Client: An aspartate stands out on one helix of my target, chorismate mutase from Brevundimonas, with its carboxylate facing my nanobody.

The target sequence: MEMERALLRSRIDVIDERIIWLLAARQRLTDAMAAFKTADAVRDDQRIAAVLSHMRSQADVLGLCPEAVERIWGLLMEVSAGRQERRLQAGGG

The starting nanobody: EVQLVESGGGLVQAGESLRLSCAASGSLSFVLYMGWYRQPPGKQREGVAAIYLLGRLTYAESVKGRFAISKANAKNTVYLQMNSLRPEDTAVYYCKVQDLSKGYWGQGTQVTVSS

Backbone model:
């Protein structure tokens, strides 16, 4: 029983390392998108809604809590937007 | 049920200032941003300013340097300080709160800037 718990924790740790790697890969791509960013506030609203709707639907299919998944992607999108904005300001000098 | 209460609109002369406020009431889950839109006479609604979850601010090019958005700590209240107003700033101003995928809008407040 104690060994089974330790093995499950180790497997979770491996998955968490893969998640961090994927977040880093995601960030590299969203950073690169800064070159194509526009300052259209309406389109930002539509993109936010579309991404959250898609991720909520995927959460339902996979048996995840949709509200939790929405919050995760909400935060990820804001982090990405902030990085893109800083890159545009630095490049627009 | 979320309700937005806007205030602070009115008639002013060019060069003067106004401060808009918007208080959100009700049960909000996870506010991604709060902001202001405006609809000039006979034109489409356009974004003016927003304050995002982690404090990032955005402004329409036409208002940069003249308008300032801010948020009251511990309250769901957003402000728009409008300085150096111009006749082209005349519009109905709307507060918006984006709570995850749910967007809430205020009723609008009229701002009229005479020359």
């Amino acid at each position: 029983m104690e060994m089974e718990r330790a093995l499950l924790r180790s497997r979770i740790d491996v998955i968490d390392e893969r998640i961090i790697w994927l977040l880093a890969a995601r960030q590299r791509l969203t950073d690169a998108m800064a070159a194509f960013k526009t300052a259209d506030a309406v389109r930002d609203d539509q993109r936010i809604a579309a991404v959250l709707s898609h991720m909520r639907s995927q959460a339902d299919v996979l048996g995840l809590c949709p509200e939790a998944v929405e919050r995760i992607w909400g935060l990820l999108m804001e982090v990405s937007a902030g990085r893109q904005e800083r890159r545009l300001q630095a490049g627009g000098g | 049920e979320v309700q937005l209460v806007e205030s602070g609109g009115g008639l002013v002369q060019a060069g003067e200032s106004l401060r808009l406020s918007c208080a959100a009431s009700g049960s909000l889950s996870f506010v991604l941003y709060m902001g202001w839109y405006r609809q000039p006479p006979g034109k489409q609604r356009e974004g003016v300013a927003a304050i995002y979850l982690l404090g990032r601010l955005t402004y329409a090019e036409s208002v940069k340097g003249r308008f300032a958005i801010s948020k009251a700590n511990a309250k769901n209240t957003v402000y728009l300080q409008m300085n150096s107003l111009r006749p082209e700033d005349t519009a109905v101003y709307y507060c918006k709160v984006q709570d995850l995928s749910k967007g809430y809008w205020g009723q609008g407040t009229q701002v009229t800037v005479s020359s």

Consultant: That is target Asp45, numbering sequentially along each chain, with no antibody scheme. Every structure and binding effect here is computed, not measured. Asp45 forms a salt bridge with binder Lys96 and hydrogen bonds with binder Tyr33 and Tyr37. The nanobody's loops also lie along the target's helical stretch from Glu70 to Glu85.

Client: Should I prioritize a binder with glycine in place of Tyr52 and leucine in place of Arg56?

Consultant: Yes, predicted binding rises. In CDR2, glycine gives up most of the tyrosine's contact with target Glu78. Leucine loses the arginine's salt bridges to target Glu78 and Glu85, but rests against Arg43, Ala81, Gly82 and Glu85. Binder Tyr33 and Ala50 now also reach the target loop carrying Arg43, so the smaller side chains may allow a closer fit. Neither swap can be credited alone, and both enter the running best.

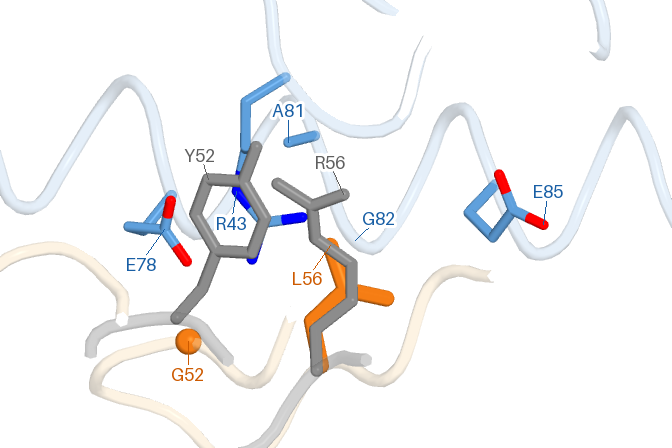
Glycine in place of Tyr52 and leucine in place of Arg56, old side chains gray and new orange, with target Arg43, Glu78 and Glu85 in blue. Throughout, dashed lines are the polar contacts of just the one model drawn; a bond that most other predictions lack is treated as absent in the text.

Client: What does glycine in place of Leu100 do to binding strength?

Consultant: Predicted strength decreases. This CDR3 leucine leans on target Leu52 and Glu70, which glycine only grazes, and binder Ser29 loses a hydrogen bond to target Arg71. The side chain probably supplies useful packing, and Leu100 stays.

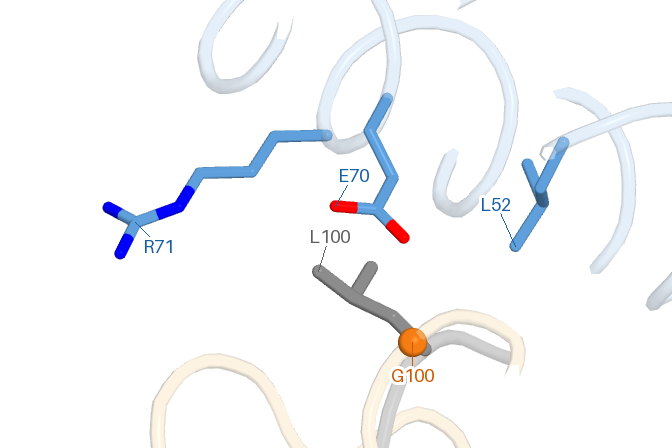
Glycine in place of Leu100, with target Leu52, Glu70 and Arg71.

Client: How is the interaction altered by leucine in place of the binder's Gly52, isoleucine in place of Leu54 and alanine in place of Leu100?

Consultant: It is predicted to be greatly diminished, and no reliable bound arrangement emerges. In the running best, Leu54 covers target Leu75, Glu78 and Val79. Reshaping it, refilling position 52 and trimming position 100 could each hurt. None is kept.

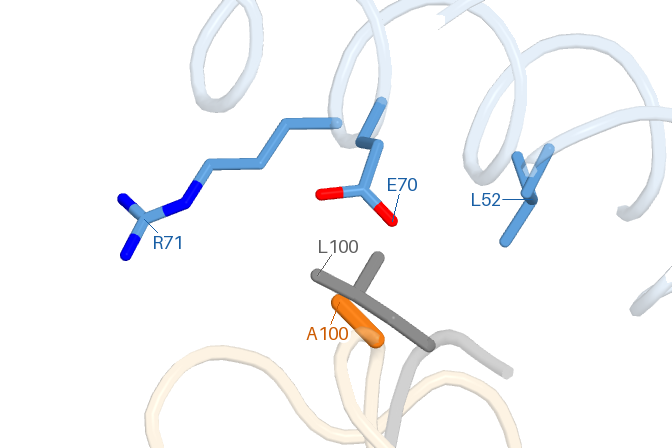
Alanine in place of Leu100, overlaid on the earlier pose, with target Leu52, Glu70 and Arg71.

Client: Take leucine in place of Tyr33 and arginine in place of Leu56. Is the effect on affinity positive, negative or null?

Consultant: Strongly negative in the prediction, with no trustworthy complex to inspect. Leucine cannot make the tyrosine's hydrogen bond to target Asp45, and arginine undoes part of the first step. Either could contribute, and both are dropped.

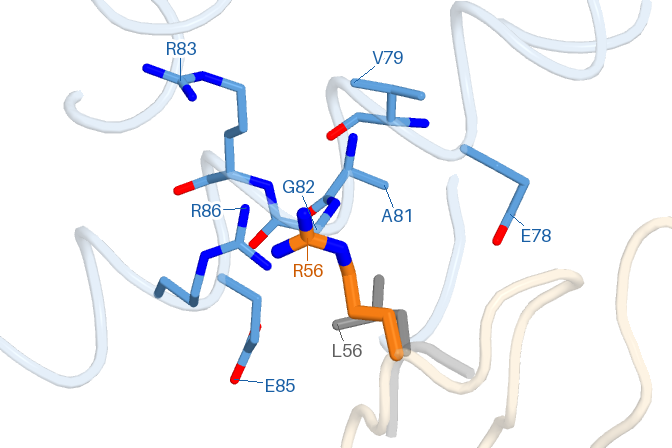
Arginine in place of Leu56, overlaid on the earlier pose, with target Glu78, Ala81, Gly82 and Glu85.

Client: Would aspartate in place of Ser29 and glutamate in place of Tyr33 improve, impair or maintain binding?

Consultant: They are expected to impair it severely, leaving the binder's placement uncertain. In CDR1, Ser29 hydrogen-bonds to target Arg71, and Tyr33 to target Asp45. Glutamate would put a negative charge beside that aspartate, so repulsion is plausible, though this step doesn't isolate it. The running best stands.

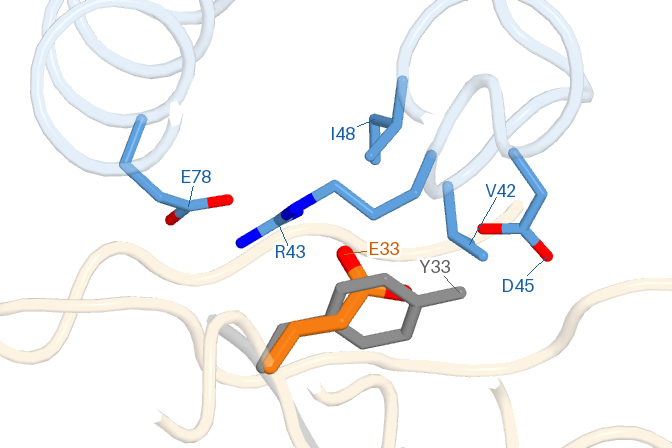
Glutamate in place of Tyr33, overlaid on the earlier pose, with target Arg43, Asp45 and Ile48.

Client: Is asparagine in place of Tyr33, with methionine in place of Gln98, worth prioritizing?

Consultant: There is no particular reason to, as predicted binding is about the same. Asparagine preserves both the hydrogen bond to target Asp45 and the contact with Arg43. Methionine lies against target Asp45, Ile48 and Ala49, where glutamine only brushes Asp45. The swaps may be neutral or may offset each other, and neither is carried forward.

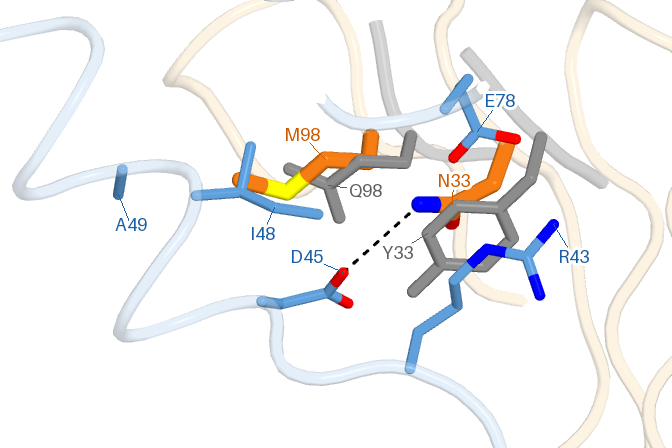
Asparagine in place of Tyr33 and methionine in place of Gln98, with target Arg43, Asp45, Ile48 and Ala49.

Client: Identify the impact of phenylalanine in place of both Gly52 and Leu57.

Consultant: Computed binding strength decreases sharply, and the binder finds no convincing seat. Gly52 only skims target Arg43 and Glu78, as Leu57 does target Glu85. A ring at binder position 52 may obstruct the approach to the target's loop, but the other swap could matter too. Both are set aside.

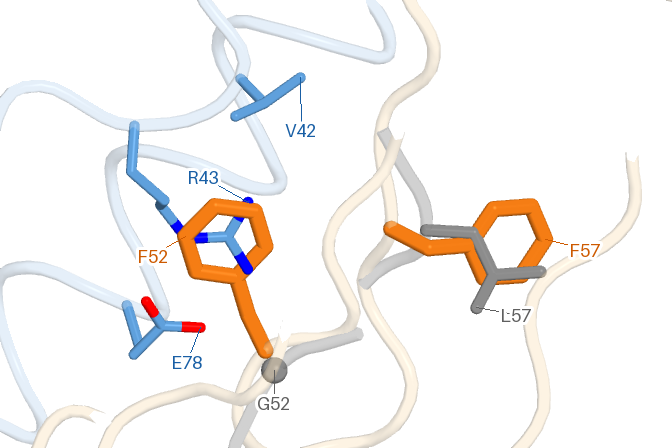
Phenylalanine in place of Gly52 and Leu57, overlaid on the earlier pose, with target Val42, Arg43 and Glu78.

Client: What happens to the interaction with leucine in place of Phe30, and phenylalanine in place of both Leu54 and Ser101?

Consultant: The modelled interaction is much diminished, with no dependable geometry. The original residues all touch the target: Phe30 at Arg71, Leu54 around Leu75 and Val79, and Ser101 at Ala49 and Leu52. The new rings may be too bulky for spaces already filled. Nothing is kept.

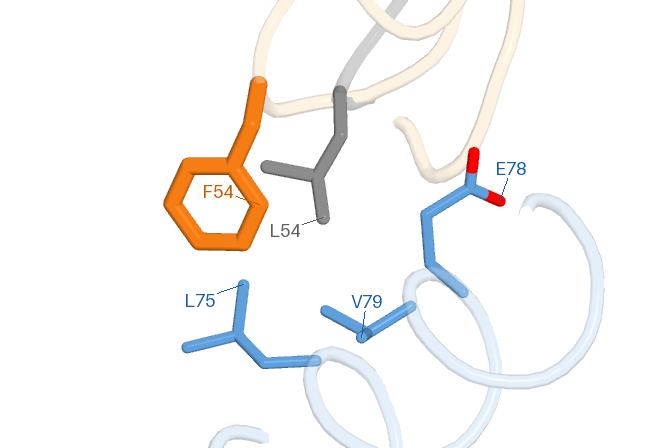
Phenylalanine in place of Leu54, with target Leu75, Glu78 and Val79.

Client: Is the effect positive, negative or null for phenylalanine in place of Leu56, serine in place of Leu57 and methionine in place of Leu100?

Consultant: Negative, by prediction. Phe56 makes a backbone hydrogen bond to target Arg43, but packs against Gly82 and Arg86, giving up Ala81 and Glu85. Met100 trades target Leu52 for Arg71, position 57 remains marginal, and binder Ser29 loses a hydrogen bond to Arg71. The new contacts apparently don't repay the old, so the running best holds.

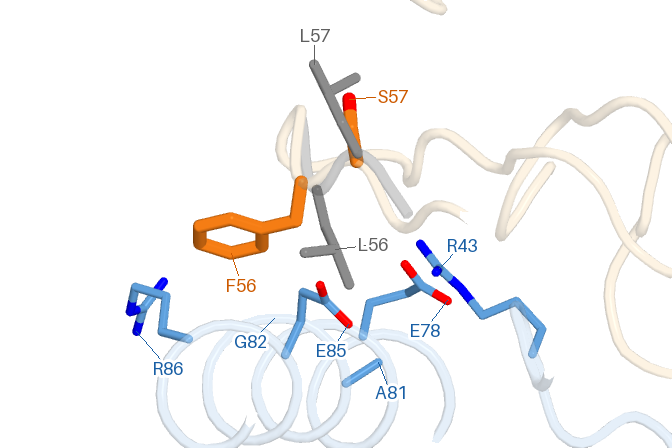
Phenylalanine in place of Leu56 and serine in place of Leu57, with target Arg43, Gly82, Glu85 and Arg86.

Client: Estimate how binding fares with glutamine in place of Ser29 and tryptophan in place of Leu100.

Consultant: The prediction is a large impairment, without a credible complex. Both swaps add bulk near target Glu70 and Arg71, where serine's hydrogen bonds and leucine's packing already fit. Crowding is a reasonable guess, and neither is retained.

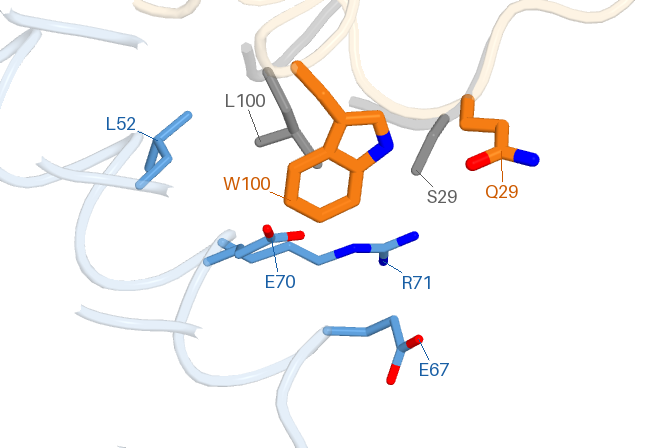
Tryptophan in place of Leu100 and glutamine in place of Ser29, with target Leu52, Glu70 and Arg71.

Client: Should I prioritize leucine in place of Phe30 with proline in place of Leu54?

Consultant: No, leave them out; predicted binding falls steeply, and the docking is unresolved. Leucine removes the ring lying against target Arg71. Proline constrains the CDR2 backbone and would probably cover less of target Leu75 and Val79. Their effects can't be separated.

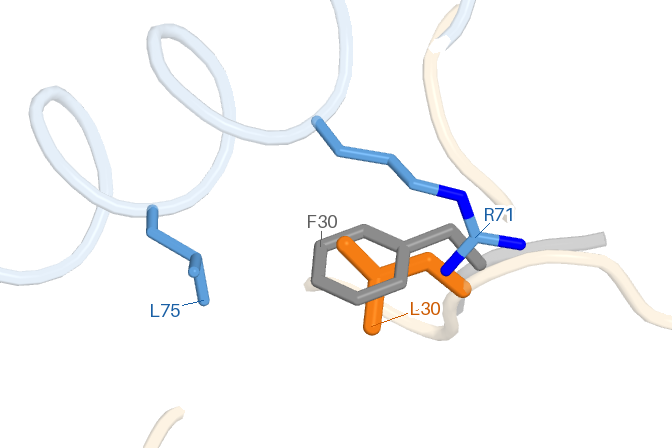
Leucine in place of Phe30, with target Arg71 and Leu75.

Client: What is the impact of tyrosine in place of Leu56, asparagine in place of Leu100 and threonine in place of Ser101?

Consultant: Expected binding strength decreases greatly, and no new contacts can be trusted. Both leucines give way to more polar residues, while threonine adds a branch beside target Ala49 and Leu52. Packing may suffer in CDR2 and CDR3 at once. The swaps are discarded.

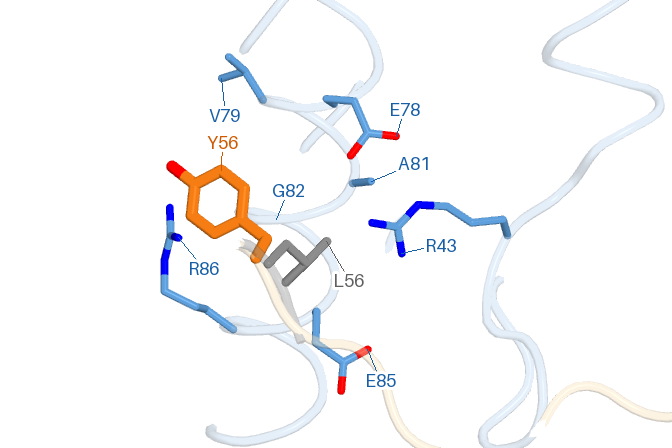
Tyrosine in place of Leu56, with target Arg43, Ala81, Gly82 and Glu85.

Client: State how lysine in place of Leu100 alters the interaction.

Consultant: It is diminished in the model. Lysine forms salt bridges with target Glu67 and Glu70 but leaves target Leu52. Binder Ser29 also loses a hydrogen bond to target Arg71, and binder Ala50 its contact with target Val42. Charged groups must shed water to pair, so these bridges may be worth less than the contacts lost. Leu100 remains.

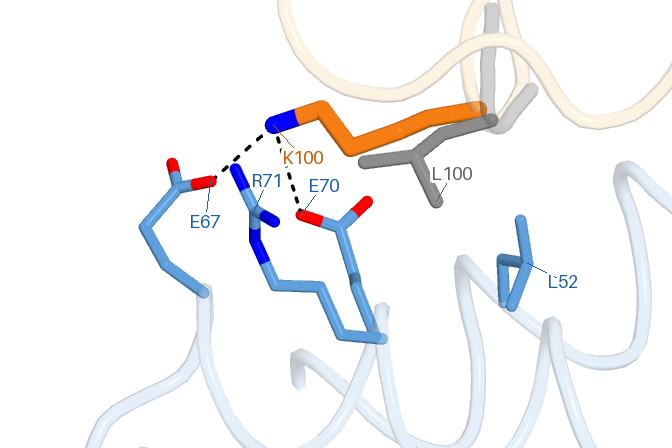
Lysine in place of Leu100, with target Leu52, Glu67, Glu70 and Arg71.

Client: Is tyrosine in place of Leu56, with valine in place of Ser101, positive, negative or null for affinity?

Consultant: Negative, as computed. Of the leucine's packing partners, tyrosine retains only target Gly82, while valine keeps target Leu52 but loses Ala49. Binder Ala50 and Thr58 lose their respective packing and hydrogen bond with target Val42, suggesting a looser hold on that loop. Neither swap goes forward.

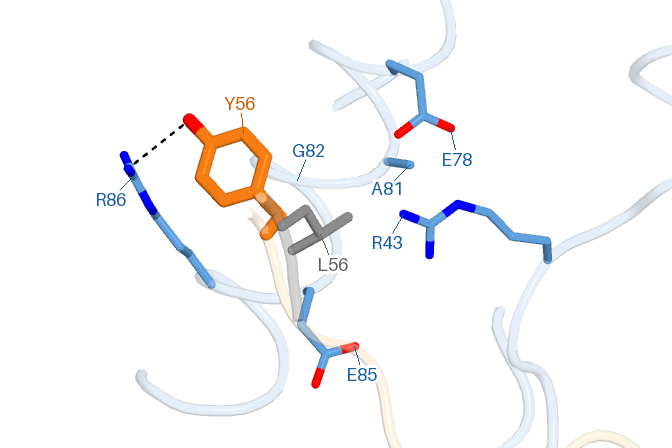
Tyrosine in place of Leu56, with target Arg43, Ala81, Gly82 and Glu85.

Client: Does arginine in place of Gln98 improve, impair or maintain binding?

Consultant: It is predicted to improve it. Glutamine hardly reaches target Asp45, whereas arginine forms a salt bridge with it and lies along Ile48 and Ala49. A charged tip on a long hydrocarbon stem seems well suited to this mixed patch. Binder Tyr33 gains contact with target Ile48, and binder Ser101 hydrogen-bonds to target Glu70, although Ser29 loses its bonds to target Arg71. Arg98 joins the running best.

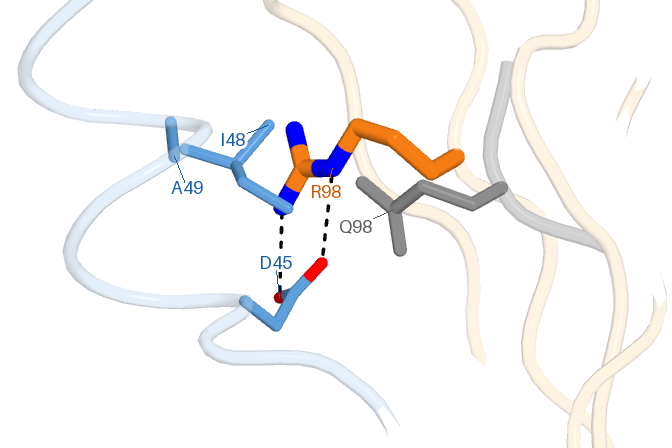
Arginine in place of Gln98, with target Asp45, Ile48 and Ala49.

Client: Does methionine in place of Leu32 deserve priority?

Consultant: No, predicted binding falls a long way. Leucine sits on target Gly74, and methionine extends to Ile48 and Glu78 as well. Despite other gains, binder Phe30, Tyr33 and Tyr37 lose their packing against target Leu75, Ile48 and Val42, respectively. The longer chain may displace its neighbours, though the contacts don't fully explain so large a drop. Leu32 stays.

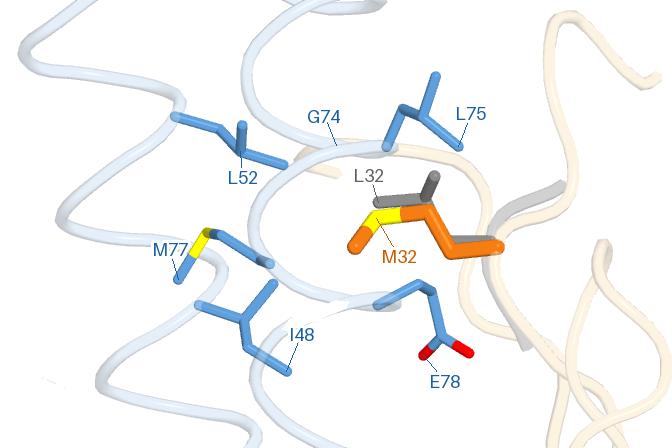
Methionine in place of Leu32, with target Ile48, Gly74, Leu75 and Glu78.

Client: Identify the impact of valine in place of Leu53, phenylalanine in place of Tyr59 and isoleucine in place of Leu100.

Consultant: Predicted binding strength increases. Binder positions 53 and 59 remain at the fringe, and isoleucine keeps the contact with target Glu70 but not Arg71. Backbone hydrogen bonds appear from binder Ser29 to target Arg71 and from binder Leu56 to target Arg43, while Ser101 loses its hold on target Leu52 and Glu70. A subtle reseating is possible, but the contacts give no clear cause. All three swaps enter the running best.

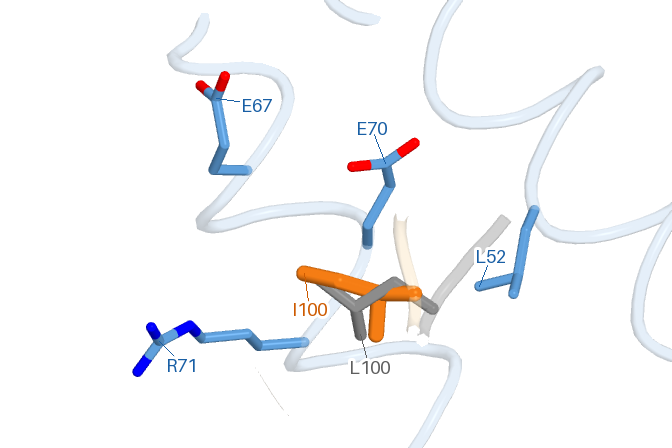
Isoleucine in place of Leu100, with target Leu52, Glu70 and Arg71.

Client: How does the interaction change with tyrosine in place of Leu32, aspartate in place of Tyr33 and glutamate in place of Thr58?

Consultant: It is heavily diminished in the prediction, with no settled binding mode. Tyrosine may crowd target Gly74, aspartate may repel Asp45, and glutamate may disrupt the threonine's hydrogen bonds to target Arg43 and the Val42 backbone. None is adopted.

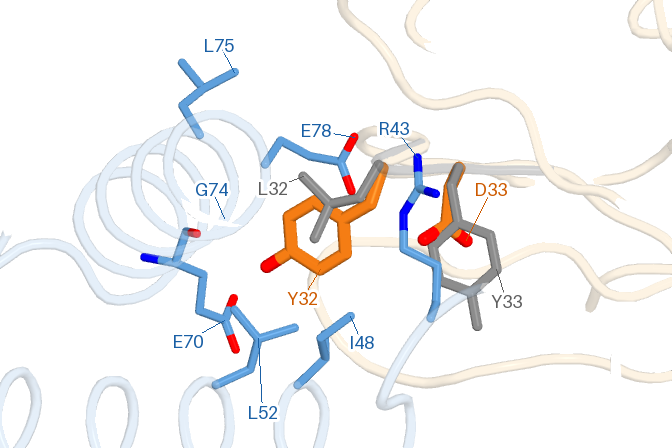
Aspartate in place of Tyr33 and tyrosine in place of Leu32, overlaid on the earlier pose, with target Arg43, Ile48 and Gly74.

Client: Is serine in place of Tyr33 positive, negative or null?

Consultant: Strongly negative for predicted affinity, and the binder can't be placed with confidence. Tyrosine lies against target Arg43, Asp45 and Ile48 while hydrogen-bonding to Asp45. Serine also has a hydroxyl, but is probably too short to span that distance, which asparagine manages in the earlier step. Tyr33 is retained.

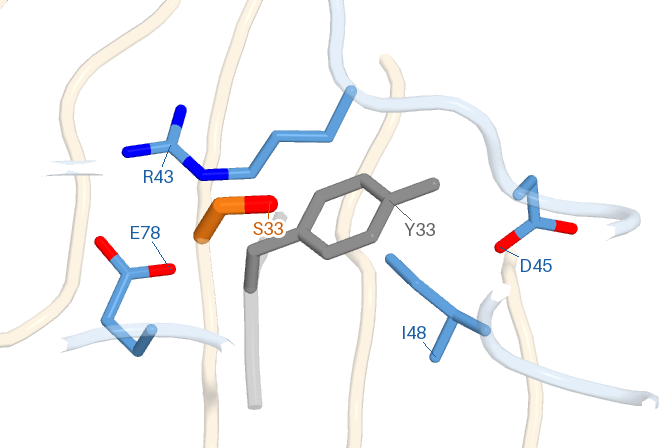
Serine in place of Tyr33, with target Arg43, Asp45, Ile48 and Glu78.

Client: Which design comes out best overall?

Consultant: The one carrying Gly52, Val53, Leu56, Phe59, Arg98 and Ile100. It is predicted to be far better than the start, with a confidently modelled interface.

Its sequence: EVQLVESGGGLVQAGESLRLSCAASGSLSFVLYMGWYRQPPGKQREGVAAIGVLGLLTFAESVKGRFAISKANAKNTVYLQMNSLRPEDTAVYYCKVRDISKGYWGQGTQVTVSS

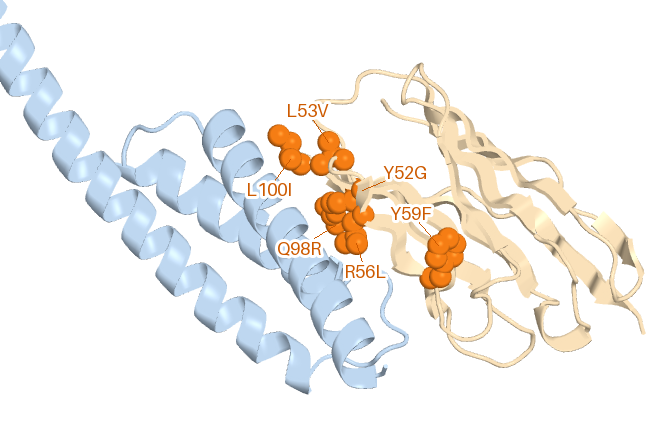
The whole final complex, target pale blue and binder pale orange, with side chains that differ from the start as orange spheres.

Client: So what does this target want from a binder?

Consultant: The predictions favor surrounding target Asp45 with positive charge and hydrogen-bond donors: binder Lys96, Arg98 and Tyr33. Arg98 and Tyr33 each have support from a single swap, and asparagine at position 33 is tolerated alongside Met98.

Along the helix, they favor nonpolar side chains that fit closely: Phe30 against target Arg71 and Leu75, Leu32 over target Gly74, Leu54 at target Leu75 and Val79, and leucine or isoleucine at position 100 beside target Glu70. At the target's Val42 and Arg43 loop, they favor binder Gly52 together with Leu56, with Thr58 supplying hydrogen bonds.

They disfavor serine at binder position 33, methionine at 32, and glycine or lysine at 100. Acids at 33 and new aromatic rings at 52, 54, 56 or 100 also fare poorly, though always in company with other swaps. An added contact or salt bridge appears to be no guarantee when it costs packing elsewhere.